# Fitting a nanobody to a patch of grease and charge

How does a binder cover exposed hydrophobic side chains when charged and polar groups lie right beside them? Burying the former is usually favorable, but the latter need new partners for the water they give up. This site on a DUF5659 domain-containing protein from unclassified Candidatus Omnitrophota poses that problem to a nanobody (VHH).

Target sequence, possibly one domain of the protein: MNNSTYSTNDLWLSAFLKAKGLKIIRVEGNNRRAVFVFEDTSNRKELIEEFYNNGSVGVTLIKNAMADLKSAIFNME

Starting nanobody: QVQLVESGGGLVQAGGSLRLSCGASGTTFGIIIMGWYRQASGKQRELVASILDNGRTKYADSVKGRFTISRDNAKNTVYLQMNSLKPEDTAVYYCKALRWERYGGEDYWGQGTQVTVSS

Modelled complex:
Amino acid sequence: MNNSTYSTNDLWLSAFLKAKGLKIIRVEGNNRRAVFVFEDTSNRKELIEEFYNNGSVGVTLIKNAMADLKSAIFNME
Amino acid sequence: QVQLVESGGGLVQAGGSLRLSCGASGTTFGIIIMGWYRQASGKQRELVASILDNGRTKYADSVKGRFTISRDNAKNTVYLQMNSLKPEDTAVYYCKALRWERYGGEDYWGQGTQVTVSS
Repeated sequence: MNNSTYSTNDLWLSAFLKAKGLKIIRVEGNNRRAVFVFEDTSNRKELIEEFYNNGSVGVTLIKNAMADLKSAIFNME
Repeated sequence: QVQLVESGGGLVQAGGSLRLSCGASGTTFGIIIMGWYRQASGKQRELVASILDNGRTKYADSVKGRFTISRDNAKNTVYLQMNSLKPEDTAVYYCKALRWERYGGEDYWGQGTQVTVSS
């Protein structure tokens, strides 16, 4: 059983991963420096590779993911 | 780098309305979200409403249907229209702005404006 996490401070990558279906467990840090912590998946490396190599994602999905992450950062302290 | 100035607070009777303004000045590029928090005496500060750079809004459940947040992008100003005010809305209202780029950012707070709702 894999209970590992994947973390990144990259807002754009995080929005892409979230839009692709990775589950955010929590956002750590503060308004100045946030780390987005995901439940890891077997295809996480493939998704990151896709992000850097002209990957595609539904426009509404990434728009909503970005908005959700921005709101989460805003309500941190 | 960014200064936030609130205005529009005051004393109002229950059922009345007020409109708060928060103007942002300085290096305002990269502000991704602005909003209002409030802190009543003896309580923790709570989010009231926020508006993203794309216009999407969020509201605390206690103010939904009564408060409306809006933004004038040309003036870097956000507004909070507060209708049907109740004594429990009495608090200091703070404007907050978050600048964020890909890997991090900065938050900015106004000094607060008092809203008092008498019964």

All structures and binding effects here come from a prediction model, not from laboratory measurement. Numbering runs sequentially along each chain, without an antibody scheme.

Initially, the binder's Ile33, Tyr37, Leu47, Ser50, Lys96 and Leu98 gather around target Phe74, which sits on a helix. The binder's CDR2 loop forms salt bridges with target Asp68 and Lys70, while its CDR3 loop spans the target stretches Asn9 to Trp12 and Asn31 to Ala34. At each step, a script makes replacements in the incumbent, the best design so far.

## Step 1: G105R

G105R in CDR3 gives a much poorer predicted binder. The glycine forms a backbone-to-backbone hydrogen bond with target Arg32. Arginine instead bonds to the backbone of target Asn31 and pairs with Glu77, while binder Lys96, Leu98 and Trp100 lose hold of Asn31. The new contacts apparently cannot repay the disturbance, and the incumbent stays.

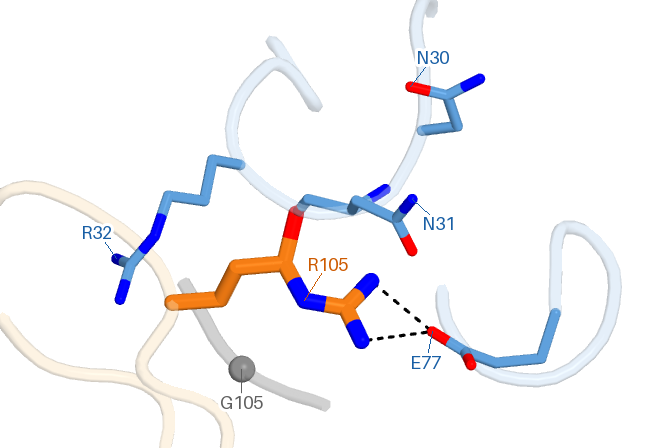
G105R beside target Asn30, Asn31, Arg32 and Glu77, with the old side chain in gray, the new in orange and target residues in blue. Throughout, dashed lines are the polar contacts of just the one model drawn; a bond that most other predictions lack is treated as absent in the text.

## Step 2: D53E and G105D

With D53E in CDR2 and G105D in CDR3, computed binding goes down sharply. In the incumbent, Asp53 pairs with target Lys70 and Gly105 bonds to target Arg32. The variant cannot be placed reliably, so its contacts are unknown and neither replacement can be singled out.

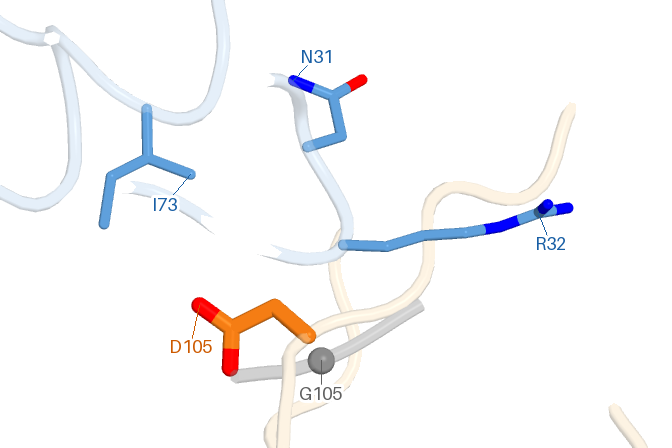
G105D, with the variant laid onto the earlier pose, near target Asn31, Arg32 and Ile73.

## Step 3: I32F and R102Y

Combining I32F in CDR1 with R102Y in CDR3 greatly reduces predicted binding. Tyrosine preserves the arginine's backbone bond to target Leu11 and its contact with Trp12, but lacks the charge to pair with Asp10. Phenylalanine gives up the isoleucine's contact with target Lys70, which binder Ile33 takes over. Either change could contribute, and neither is kept.

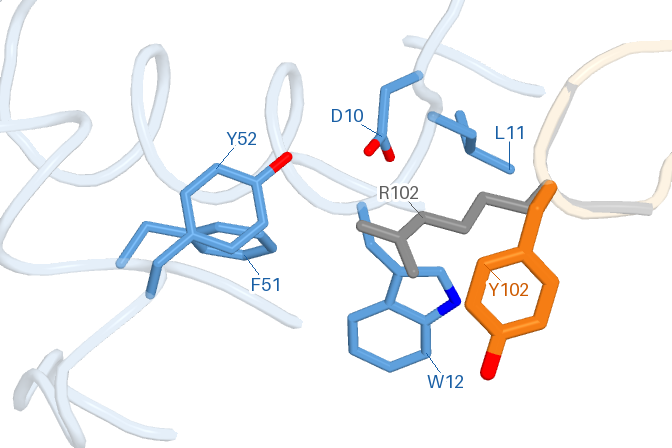
R102Y among target Asp10, Leu11, Trp12, Phe51 and Tyr52.

## Step 4: L52W and R102N

L52W in CDR2, together with R102N, makes a far poorer predicted binder. The incumbent's Leu52 rests against target Ala67 and Lys70, and its Arg102 pairs with target Asp10. Added bulk and lost charge are both plausible causes, but the variant's position is too uncertain to tell.

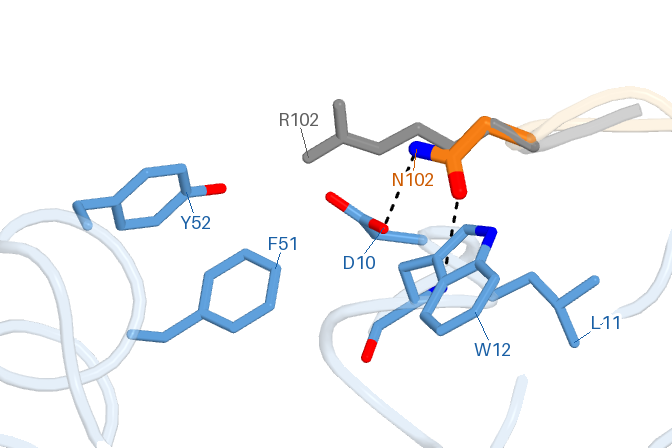
R102N with target Asp10, Leu11, Trp12, Phe51 and Tyr52.

## Step 5: G104F

After G104F in CDR3, computed binding goes down. The glycine only grazes target Arg32 and Arg33. Phenylalanine lies against Arg33, but binder Trp100 loses contact with both that residue and target Asn31. The ring seems to gain its place at a neighbor's expense.

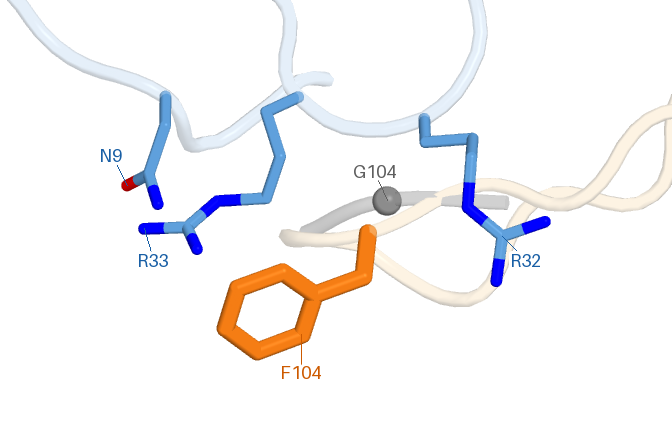
G104F near target Asn9, Arg32 and Arg33.

## Step 6: I32F and L98I

Pairing I32F with L98I in CDR3 leaves predicted binding essentially unchanged, and the incumbent stays. Isoleucine meets target Asn31, Ile73 and Phe74 as leucine does, while binder Phe32 again cedes target Lys70 to its neighbor Ile33. That I32F is tolerated here suggests, without proving, that R102Y is the costlier part of step 3.

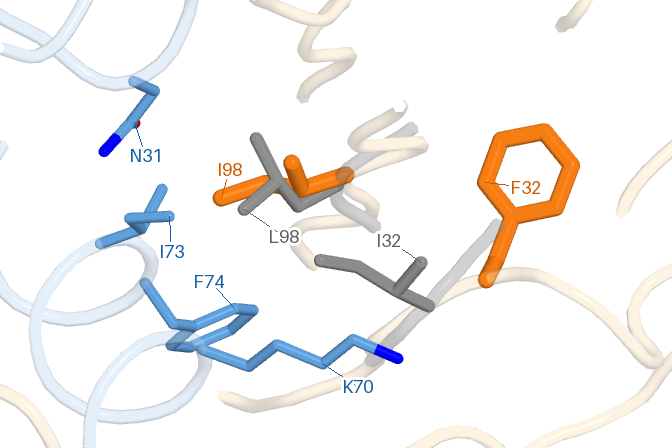
L98I and I32F with target Asn31, Lys70, Ile73 and Phe74.

## Step 7: Y103K

Y103K in CDR3 reduces predicted binding. Lysine touches target Asn9 and Asp10, as tyrosine does, but forms no salt bridge. Meanwhile, binder Trp100 slips from target Asn31 and Arg33, and binder Arg102 from target Trp12. A flexible, charged side chain may support this loop less well than a ring.

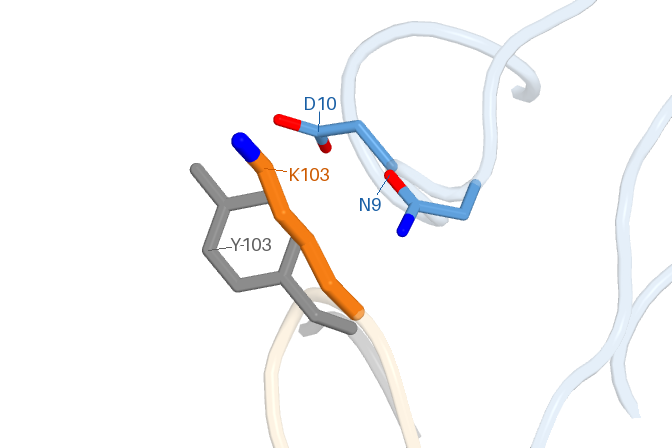
Y103K beside target Asn9 and Asp10.

## Step 8: K58R

With K58R in CDR2, computed binding stays about level. The lysine has no consistent partner, whereas arginine pairs with target Asp68 and hydrogen-bonds to Ser71. However, binder Arg56 loses its own salt bridge to Asp68, so this looks largely like an exchange of partners. Lysine remains.

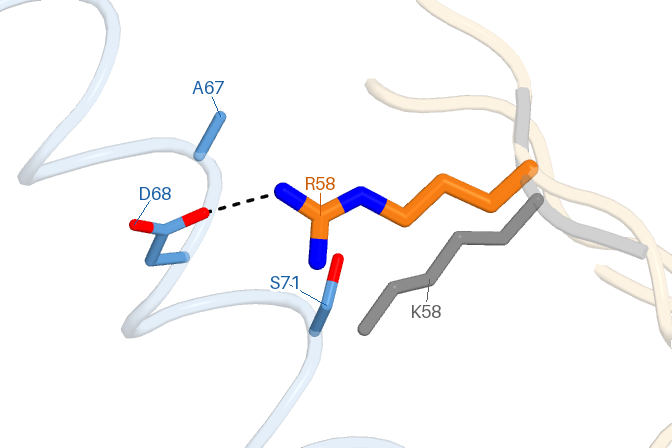
K58R near target Ala67, Asp68 and Ser71.

## Step 9: D53E and R102K

D53E and R102K both conserve charge, and together give a poorer predicted binder. Glutamate maintains the salt bridge to target Lys70. Lysine only brushes target Asn9, Asp10 and Leu11, losing the arginine's salt bridge and backbone bond, and binder Trp100 sheds contacts too. Arginine's broad guanidinium group may matter beyond its charge, although the replacements are not separated.

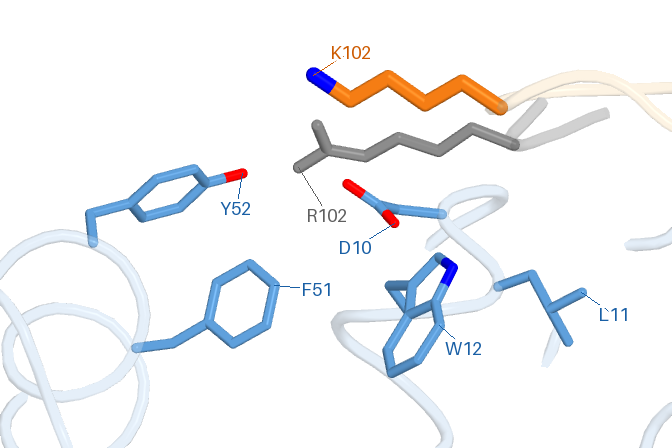
R102K among target Asp10, Leu11, Trp12, Phe51 and Tyr52.

## Step 10: Y103L

Y103L improves predicted binding and enters the incumbent. Leucine keeps the tyrosine's contacts with target Asn9 and Asp10, and its backbone now hydrogen-bonds to Asn9.

The whole nanobody also shifts. Its Tyr37 releases target Phe74 and Asn75, its Ile32 reaches target Ile73, its Ser50 bonds to target Glu77, and its Leu52 meets target Ser71. The gain may owe as much to this new seating as to leucine's local fit.

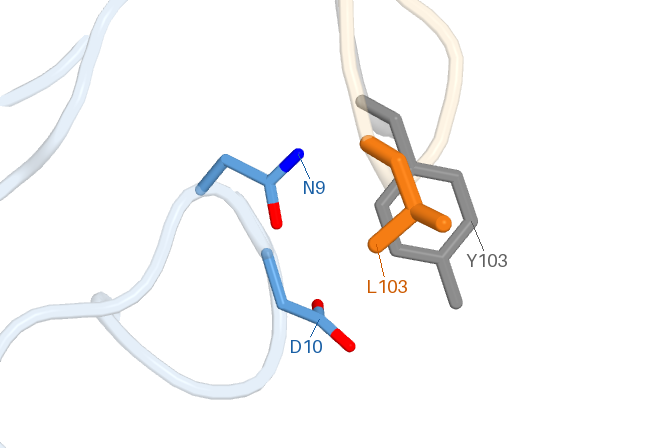
Y103L beside target Asn9 and Asp10.

## Step 11: L103N

L103N sends computed binding steeply down. Asparagine still touches target Asn9, but loses the hydrogen bond there and the contact with Asp10. The nanobody shifts back, returning its Tyr37 to target Phe74 and Asn75. Since asparagine is close to leucine in size, its polarity is the likelier problem, in keeping with lysine in step 7.

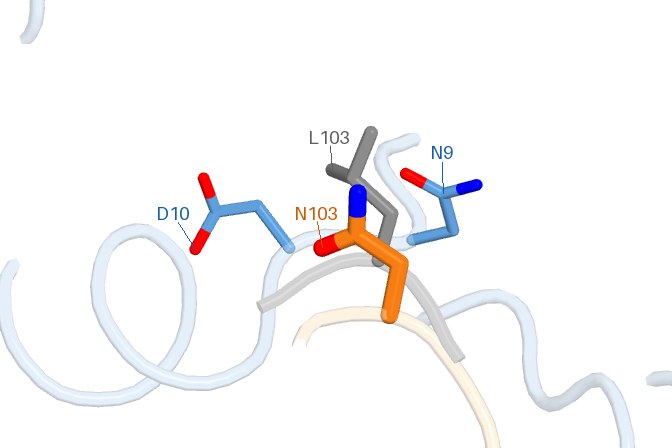
L103N beside target Asn9 and Asp10.

## Step 12: R56P

The CDR2 variant R56P is a much poorer predicted binder. In the incumbent's shifted pose, Arg56 hydrogen-bonds to target Ser71 and Asn75 and leans on Phe74. Proline keeps none of these contacts, and those gained through the shift in step 10 disappear. Its short ring cannot donate hydrogen bonds and may also strain the loop.

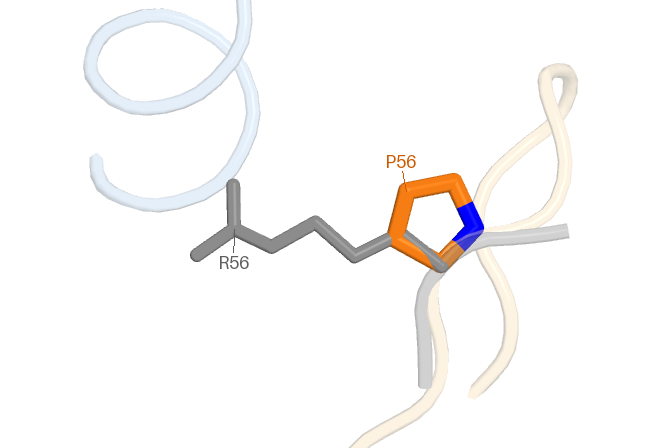
R56P, with the old binder laid onto the new pose and no target residue near enough to draw.

## Step 13: G105S

With G105S, predicted binding is greatly reduced. The incumbent's glycine uses its backbone to bond with target Arg32 and Arg33, while the serine variant has no dependable placement. Even a small side chain may crowd this spot or disfavor a backbone shape that glycine adopts easily.

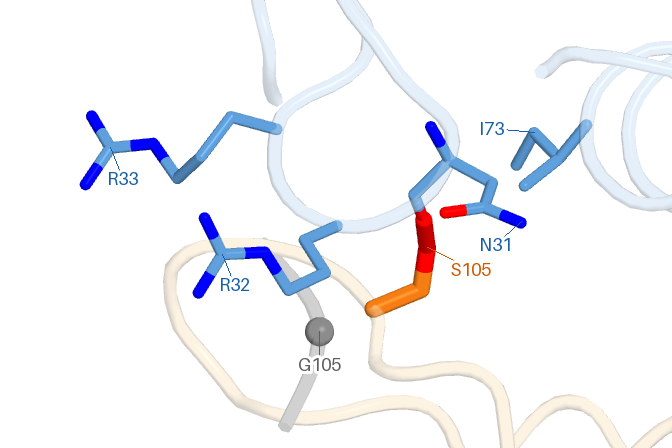
G105S with target Asn31, Arg32, Arg33 and Ile73.

## Step 14: W100Y

W100Y in CDR3 yields a better predicted binder and is carried forward alongside Y103L. Tryptophan lies against target Leu11, Ile73 and the stretch from Asn31 to Ala34. Tyrosine retains Leu11, Arg32 and Ile73 and adds a hydrogen bond to the backbone of Ala34. It probably suits this mixed pocket because its ring covers hydrophobic surface while its hydroxyl can satisfy a polar group.

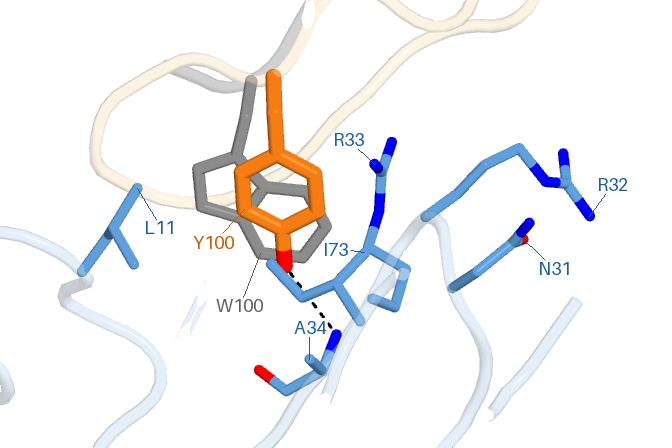
W100Y among target Leu11, Asn31, Arg32, Arg33, Ala34 and Ile73.

## Step 15: L52Y

Following L52Y, computed binding goes down substantially. Leucine now touches target Lys70, Ser71 and Phe74. Tyrosine loses Lys70, and binder Lys96 loses a salt bridge to target Glu77. The large ring may fit poorly against the helix, as may tryptophan in step 4.

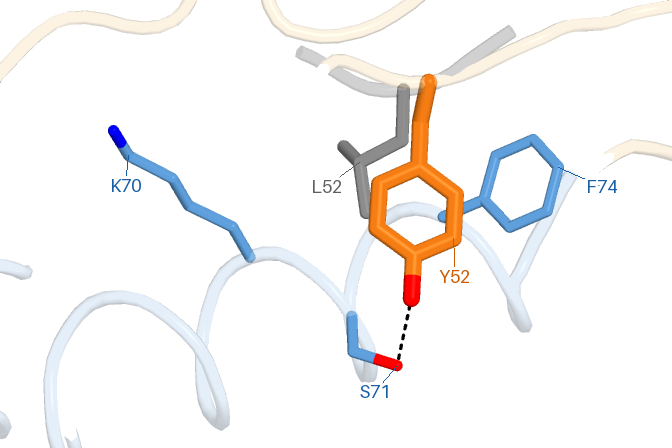
L52Y beside target Lys70, Ser71 and Phe74.

## Step 16: L52N and L103Y

L52N arrives with L103Y, which restores the original tyrosine, and predicted binding is improved. Both enter the incumbent. Binder Asn52 keeps target Phe74 but releases Lys70 and Ser71, while binder Tyr103 keeps target Asp10 but releases Asn9. These sparser contacts do not explain the gain, and neither replacement can claim it alone.

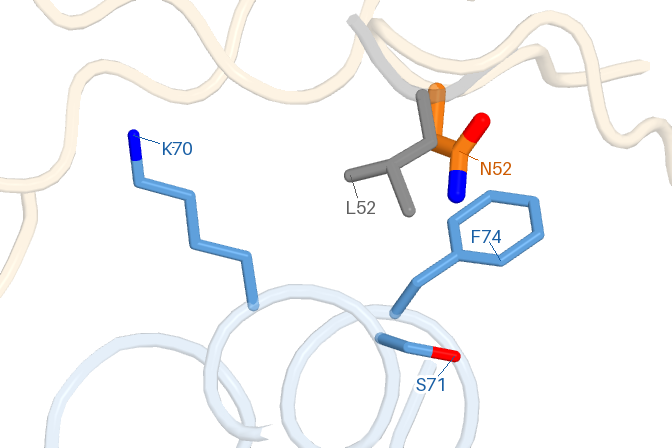
L52N beside target Lys70, Ser71 and Phe74.

## Step 17: N52D

N52D produces a poorer predicted binder. Asparagine rests on target Phe74, whereas aspartate merely skims Ala67. The pose moves, bringing binder Tyr37 and Leu47 onto Phe74 and breaking the bonds from binder Tyr37 and Ser50 to target Glu77. With shape nearly conserved, the likely cost is placing a charge beside a hydrophobic ring.

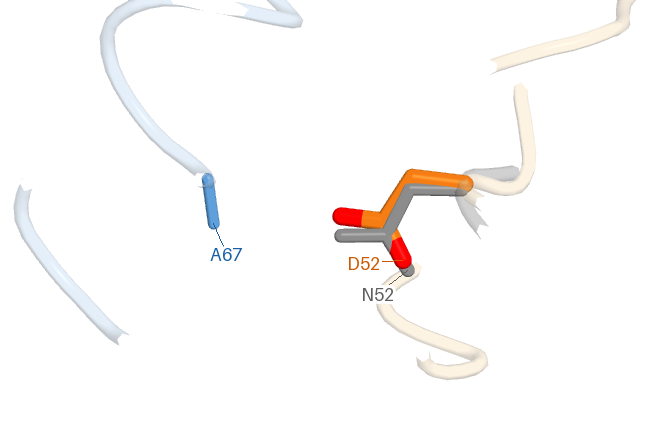
N52D near target Ala67, with the old binder laid onto the new pose.

## Step 18: S50H and N52V

When CDR2 takes both S50H and N52V, predicted binding is reduced. Histidine trades the serine's bond to target Glu77 for bonds to Ser71 and Asn75. Valine touches target Ala67 and Lys70 in place of Phe74. Binder Tyr37 also loses Glu77, and binder Lys58 loses its bond to the Phe74 backbone. The new network seems a weaker substitute, though each replacement's share is unknown.

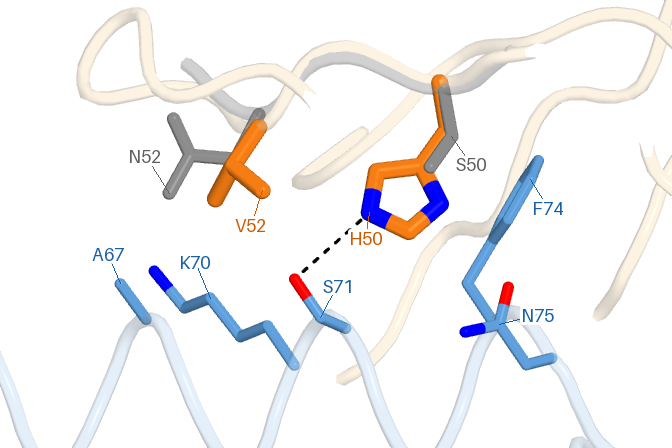
S50H and N52V near target Ala67, Lys70, Ser71, Phe74 and Asn75, with the old binder laid onto the new pose.

## Step 19: G105V

G105V makes a far poorer predicted binder, and the incumbent stands. Glycine bonds to the backbone of target Arg32, but no trustworthy arrangement emerges for valine. Basic, small polar and branched hydrophobic side chains have each fared badly here on their own, suggesting that any side chain is a burden.

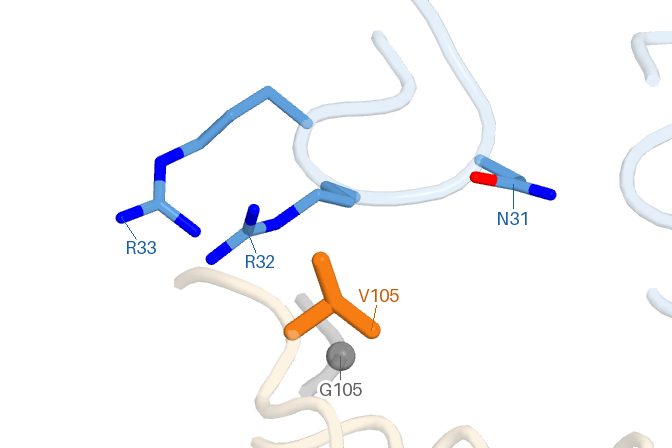
G105V with target Asn31, Arg32 and Arg33.

## The final design

The best design overall comes from step 16. It is a far better predicted binder than the start, with a confidently modelled interface. Because position 103 returns to tyrosine, only L52N and W100Y distinguish it from the starting nanobody.

Final sequence: QVQLVESGGGLVQAGGSLRLSCGASGTTFGIIIMGWYRQASGKQRELVASINDNGRTKYADSVKGRFTISRDNAKNTVYLQMNSLKPEDTAVYYCKALRYERYGGEDYWGQGTQVTVSS

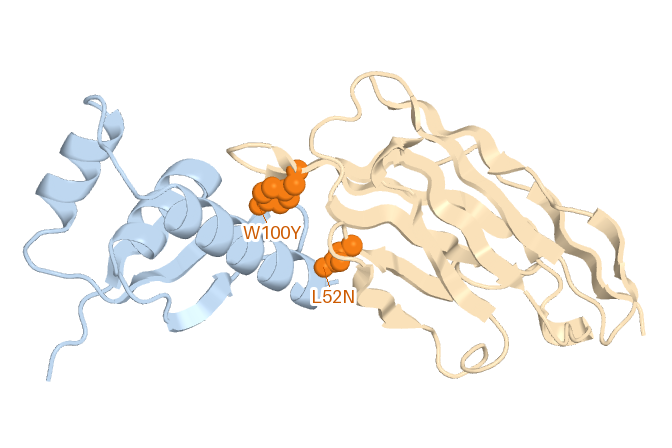
The final complex, with the target in pale blue, the binder in pale orange and side chains that differ from the start as orange spheres.

## What this target wants

In CDR3, the predictions favor a ring with a polar tip at position 100, where tyrosine touches target Leu11 and Ile73 and bonds to the Ala34 backbone. Complementary charges flank it: binder Arg102 pairs with target Asp10, and binder Asp107, never varied, with target Arg32. Every variant lacking Arg102 is a poorer predicted binder, although each carries another replacement. Position 103 does better with tyrosine or leucine than with lysine or asparagine. Glycine is preferred to phenylalanine at 104, and to everything tried at 105, where the two backbones meet.

Along the helix, the favored pose sets binder Ile32 against target Lys70 and Ile73 and surrounds target Phe74 with binder Ile33, Asn52, Arg56 and Lys58. The binder's Tyr37, Ser50 and Lys58 supply hydrogen bonds to target Glu77. Position 52 appears to want a modest, neutral side chain such as asparagine or leucine. The predictions argue against large rings or a negative charge there, against proline at 56, and against adding contacts that displace those a neighboring residue already makes.